# Nanobody changes at the strand face of a bacterial metal-binding protein

An isoleucine on a β-strand anchored this site, offering a nanobody both a greasy side chain and a backbone free for hydrogen bonding. The target was a metal-binding protein from Pseudomonadota. All structures here, and every gain, loss or tie, were computed rather than measured.

Target sequence: MKRRDFLITASSAAVLALPVRAAVAKMQVLKSPTCGCCSAWVAHIEDAGLVVETQDVSQEVLWAAKDKAGITPELSSCHTGFIDGYVIEGHVPAADIQRLLTERPDAIGLTVPGMPIGSPGMEMDNRRDAFDTLLVLRDGSIVVFSSHT

Starting nanobody: QVQLQESGGGLVQAGGSLRLSCAASEHISSDSATGWFRQAPGKEREFVAAIFGSDDRTYYADSVKGRFTISRDNAKRTQYLQMSSLKPEDTAVYYCAATKGKSKYFVARSLDYWGQGTQVTVSS

Predicted structure:
Amino acid sequence: MKRRDFLITASSAAVLALPVRAAVAKMQVLKSPTCGCCSAWVAHIEDAGLVVETQDVSQEVLWAAKDKAGITPELSSCHTGFIDGYVIEGHVPAADIQRLLTERPDAIGLTVPGMPIGSPGMEMDNRRDAFDTLLVLRDGSIVVFSSHT
Amino acid sequence: QVQLQESGGGLVQAGGSLRLSCAASEHISSDSATGWFRQAPGKEREFVAAIFGSDDRTYYADSVKGRFTISRDNAKRTQYLQMSSLKPEDTAVYYCAATKGKSKYFVARSLDYWGQGTQVTVSS
């Protein structure tokens, strides 16, 4: 009479905690073909050590991507980035992106709505308007992430 | 016109606690967005905490999460910031602010009412 004994030999494969190699963070950026300011912003991001891949898409595809990501028209800019599950909307300073990736808040992502004068990629001579980087929460609420004067 | 007045600031040793209050002179909608900013000398003003909507959804800056608690008592027209485990880097002027009505935005441009500020100083 053969009894099935449950010998759970849990072979705990000792998951060796190999040191996680610092992966170069990669951003995917969607932009319309008519967006001229994105290149200077991308250069700013790349200078901070992030890898950026851009893709031209139709304006319809861009709006659909913003809508899917939870970026409403009043929060929108000319391009939309994606990094590590976060949305990066518009001319967000690289330092704010790096802070986001360090803090990892439970949020949709960051936006700098519009194209404020003096934001990264929008530098104009001696002119700089104050702007905020906004944090978009999962419930659609908006708080200030960083103020730039 | 609604006026906000902060109270409860002062000097405290590191590890200590303070409770800030923000009283409104008149009724504010129970579903207004309300909360706090702070500004240390030579630094940009920074977000601290907010309450949104009639269900009192809360959000905290990462630097204060787990140490600060925001609440409100609409019957008393007062909101509170309970601060515990205070650190020297919490030293700042604390400003309460609110929207006139319901808002999903707690950002400087959307805030209709501001307090005058109350000093919090945390000694090491």

Numbering runs sequentially along each chain, without an antibody scheme. In the starting model, the nanobody's CDR3 paired with the backbone of that isoleucine, target I142. CDR2 covered target L135, L137, S141 and V143 and formed a salt bridge with D139, while framework F37 and F47 lay against target V144 and V143, respectively. Each mutant was made from, and compared with, the best design so far, called the baseline.

## F52I/Y59L/Y105F/A108I

In CDR2, F52 rested on target S141 and V143, and Y59 on target L135, L137 and V143. In CDR3, Y105 touched target L75 and I142, while A108 grazed target V144. The mutant was a far poorer predicted binder. It had no reliable pose, and no single change could be blamed.

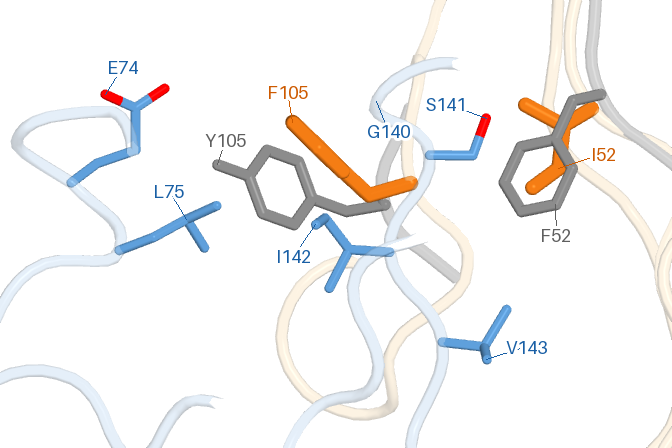
Y105F and F52I, laid onto the earlier design's pose near target L75, S141, I142 and V143, with old side chains gray, new ones orange and target residues blue. Only one of the repeated predictions is pictured each time, with dashes for its possible hydrogen bonds; the text counts only contacts that most of the models share.

## D56G/K104L/V107T/A108E

D56 in CDR2 had no steady partner. In CDR3, K104 paired backbones with target I142, V107 sat against target I142, V143 and V144, and A108 lay at the margin. This combination ranked far worse. No convincing complex emerged to show which change mattered.

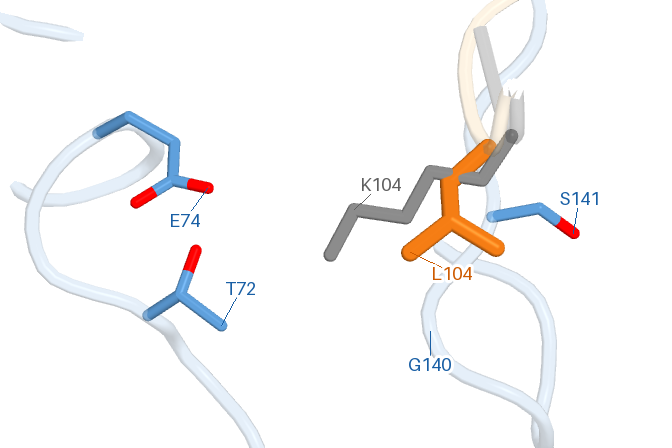
K104L beside target T72, E74, G140 and S141.

## F52H

This change put a smaller, polar ring where F52 met target S141 and V143. The mutant was predicted to bind far worse. Its placement was uncertain, but histidine was probably a poor cover for the nonpolar valine.

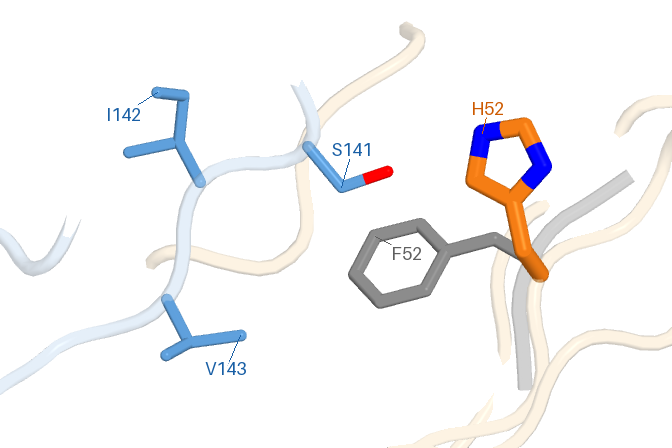
F52H, laid onto the earlier design's pose, with target S141, I142 and V143.

## Y105E/V107I

Y105, against target L75 and I142, became an acid, and V107, along target I142 to V144, gained a methyl group. The pair ranked far worse. No dependable pose was found. A charge beside nonpolar residues may have been costly, though the glutamate was not tested alone.

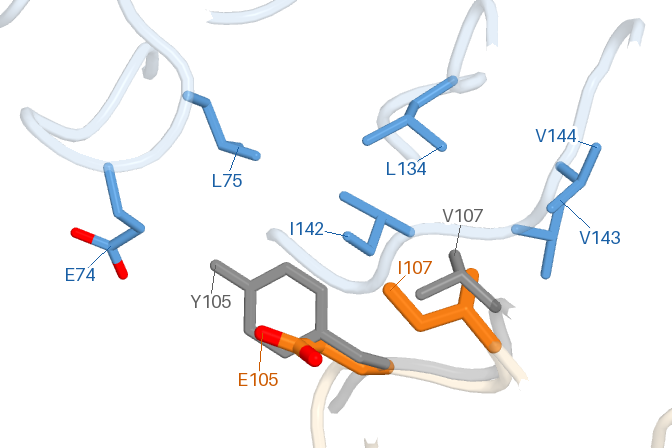
V107I and Y105E near target E74, L75, L134 and I142 to V144.

## Y105A

Alanine removed the ring with which Y105 touched target L75 and I142. The result was a better predicted binder and became the baseline. A105 kept the I142 contact and gave up L75, while nanobody E44 and K104 gained hydrogen bonds to the backbones of target T149 and D139, respectively. A small side chain perhaps let the loop settle more comfortably along the strand.

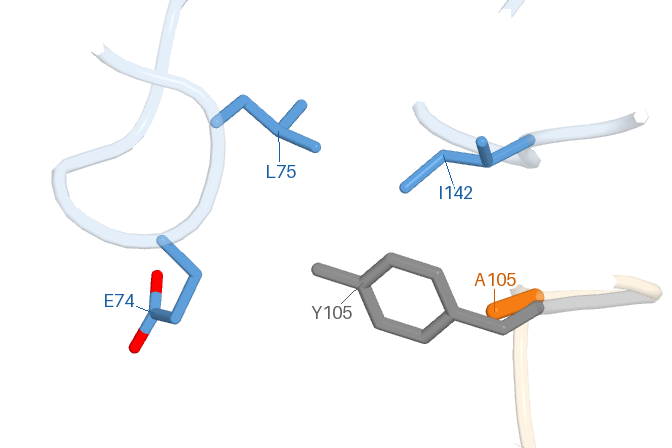
Y105A with target E74, L75 and I142.

## F52W/Y59M

F52, over target S141 and V143, received a larger ring, while Y59, over target L135, L137 and V143, became a flexible methionine. Predicted binding was far worse, and the mutant could not be placed with confidence. Losing the tyrosine's flat surface was a possible cause, but the changes were not separated.

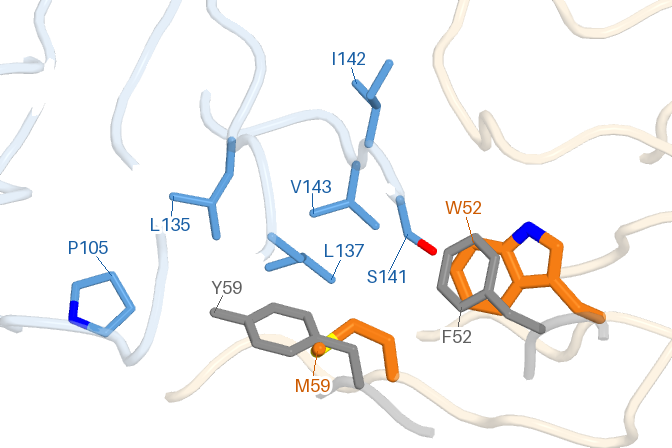
Y59M and F52W near target L135, L137, S141 and V143.

## F52L

Leucine kept position 52 hydrophobic but removed the ring lying on target S141 and V143. This mutant ranked far worse and lacked a trustworthy pose. Together with F52H, it suggested that this patch needed a broad, largely nonpolar ring.

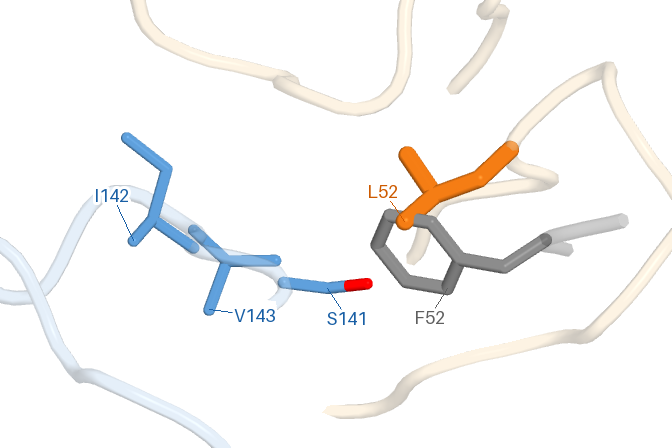
F52L with target S141, I142 and V143.

## K104L

Besides pairing with target I142, K104 now lay along target G140 and S141 and hydrogen-bonded to the D139 backbone. With leucine there, the nanobody was a far poorer predicted binder. No clear binding mode remained. Leucine has no side-chain donor, so losing the link to D139 plausibly contributed.

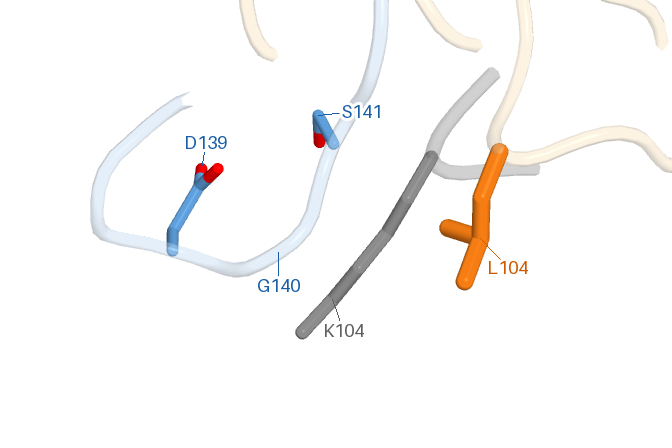
K104L beside target D139, G140 and S141.

## V107I/A108R

V107 contacted target L134, I142, V143 and V144, whereas A108 only brushed V144. The mutant was predicted to bind better, and both changes were carried forward. I107 kept the same partners, R108 formed a salt bridge with target D132, and nanobody R57 hydrogen-bonded to target S141. The new charge pair was the likeliest benefit, although neither change was isolated.

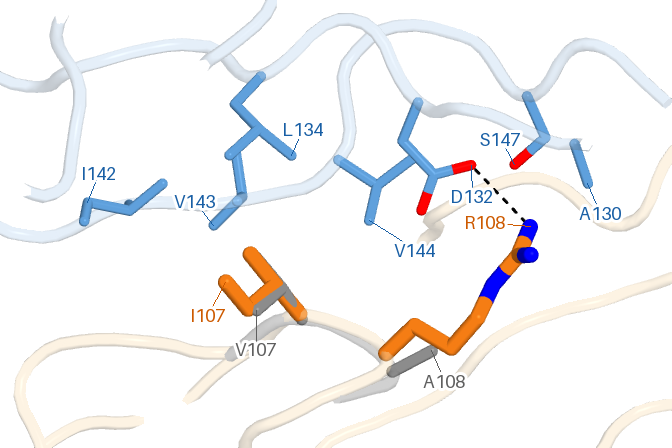
V107I and A108R with target D132, L134, I142 to V144 and S147.

## S29D/A105L

S29 in CDR1 made no lasting contact, and A105 touched target I142. The double change ranked far worse, leaving no credible pose. Renewed bulk at 105 may have crowded the loop, but an effect of the aspartate could not be excluded.

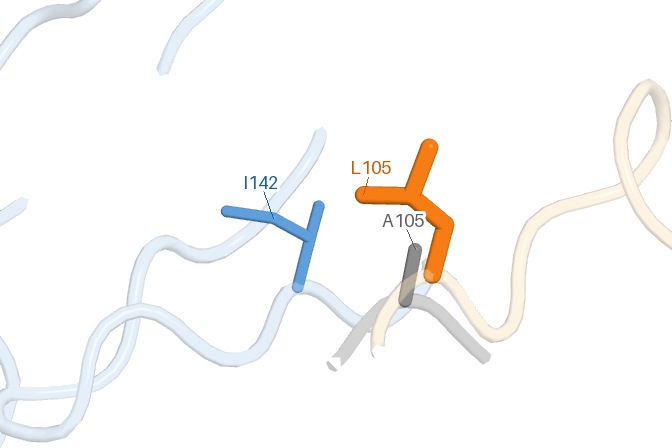
A105L next to target I142.

## K104L

Leucine was tried again, now in the baseline carrying I107 and R108, where K104 still engaged target D139 to I142. It was again predicted to bind far worse, with no settled pose. The added salt bridge evidently could not make up for the lysine.

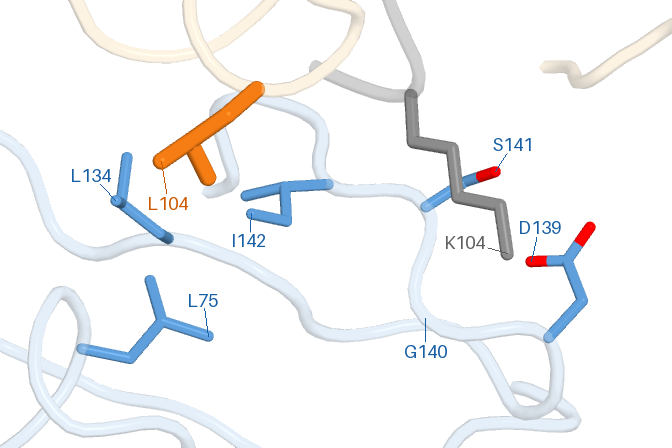
K104L, laid onto the earlier design's pose, near target D139 to I142.

## I107L

I107 nestled against target L134, I142, V143 and V144, and leucine moved its branch point one carbon outward. The isomer was a far poorer predicted binder and could not be positioned reliably. Shape probably mattered more than greasiness, since branching at the β-carbon suits an extended backbone.

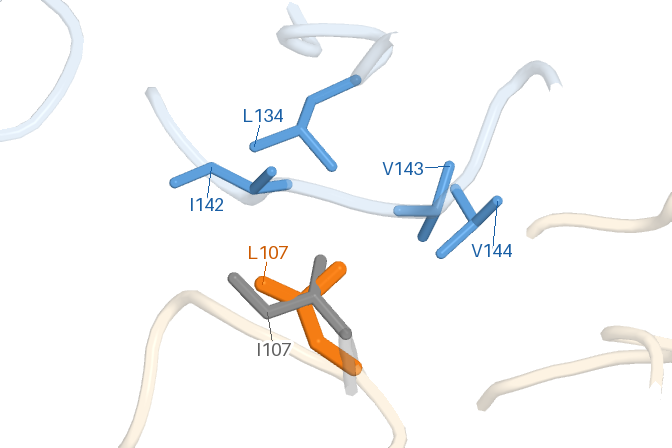
I107L with target L134 and I142 to V144.

## Y59F/K104D

Y59, on target L135, L137 and V143, lost its hydroxyl, and K104, beside target D139 to I142, had its charge reversed. The mutant ranked far worse and gave no firm pose. An acid near target D139 was the stronger suspect, leaving the value of the hydroxyl unresolved.

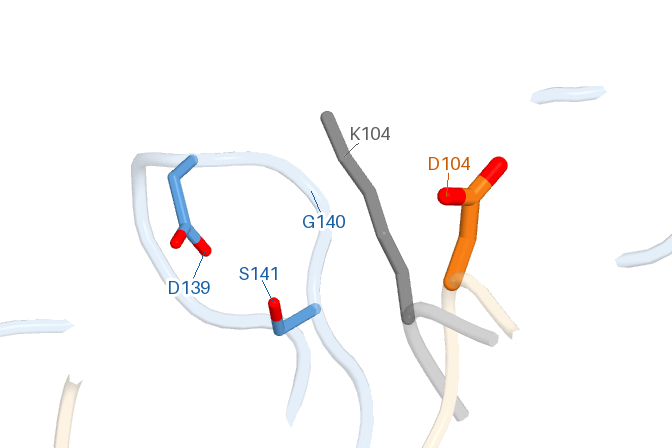
K104D, laid onto the earlier design's pose, beside target D139, G140 and S141.

## T34S/F52W/D56G/I107T

T34 in CDR1 and D56 in CDR2 had no stable contacts. F52 covered target S141 and V143, and I107 met target L134 and I142 to V144. This mutant was predicted to bind better and became the baseline. W52 kept the same partners, T107 kept all but V144, and S34 and G56 remained without steady contacts.

The contacts did not explain the gain, and no change could be credited alone. Tryptophan did preserve a broad ring, and threonine the β-branch. W52, G56 and T107 had each appeared in far poorer predicted binders, so their effects apparently depended on the accompanying residues.

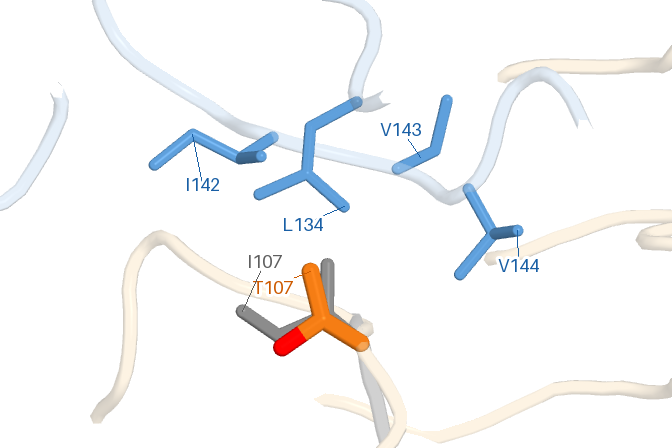
I107T with target L134 and I142 to V144.

## R57K/F106V

R57 in CDR2 leaned on target D139 and formed a salt bridge with it, while F106 in CDR3 paired backbones with target I142. The mutant ranked about the same, so the baseline stayed. K57 kept the salt bridge and V106 the backbone bond, though nanobody K104 lost touch with target G140. Charge at 57 and backbone at 106 seemed to count for more than the exact side chains.

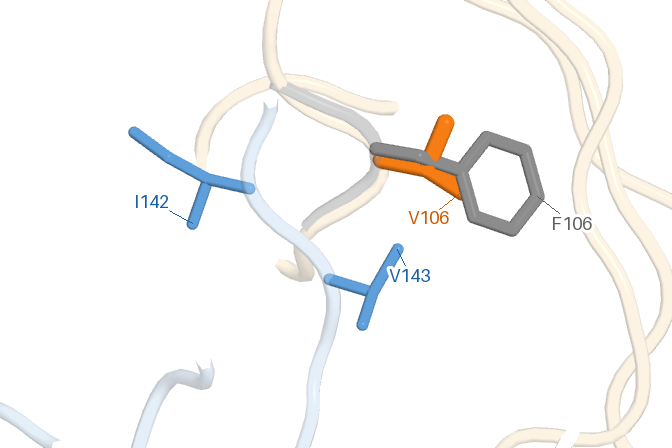
F106V beside target I142 and V143.

## T107S

Serine removed the methyl group from T107, which sat against target L134, I142 and V143. The mutant was a poorer predicted binder and was not kept. S107 only skimmed target L134 and V144, although nanobody R108 gained packing against target D132. The branch had probably been filling space that serine left open.

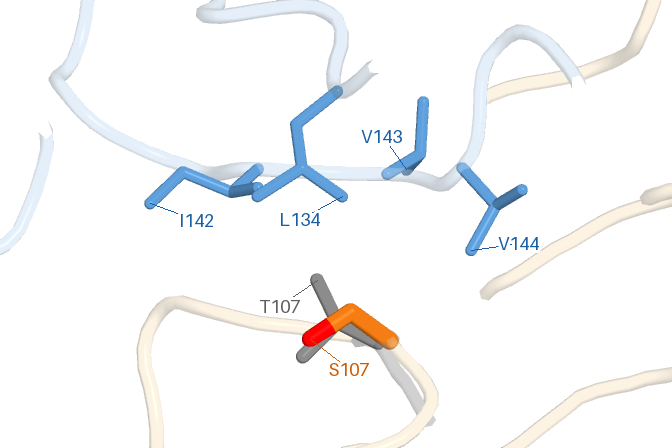
T107S with target L134 and I142 to V144.

## The resulting design and the site's preferences

The best design was the T34S/F52W/D56G/I107T mutant, which differed from the start by T34S/F52W/D56G/Y105A/V107T/A108R. It ranked far better than the starting nanobody, and its modelled interface was confident.

Final nanobody: QVQLQESGGGLVQAGGSLRLSCAASEHISSDSASGWFRQAPGKEREFVAAIWGSDGRTYYADSVKGRFTISRDNAKRTQYLQMSSLKPEDTAVYYCAATKGKSKAFTRRSLDYWGQGTQVTVSS

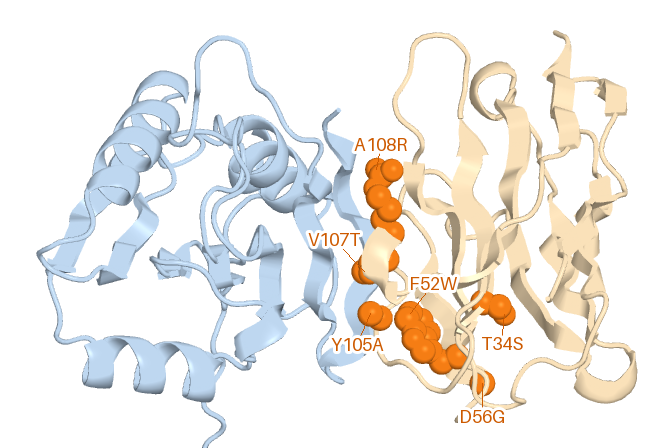
The whole final complex, with the target pale blue, the nanobody pale orange and side chains that differ from the start as orange spheres.

The predictions favored a CDR3 paired with target I142 through the backbones of 104 and 106. Within that loop they preferred lysine at 104, a small residue at 105, a β-branched one at 107, and arginine at 108 facing target D132. In CDR2 they favored phenylalanine or tryptophan at 52 over target S141 and V143, and accepted either basic residue at 57 opposite target D139. Y59 on target L135, L137 and V143 looked worth keeping, though it was never changed alone.

Framework F37 and F47 on the target's valines, and E44 at target T149, also carried the modelled interface but went untested. So did the like-charge pairings of nanobody D55 with target D139 and nanobody D62 with target E103.

The changes to avoid, by these predictions, were histidine or leucine at 52, leucine at 104, and leucine or serine at 107. Combined changes also argued, less firmly, against an acid at 104 and against bulk or negative charge at 105.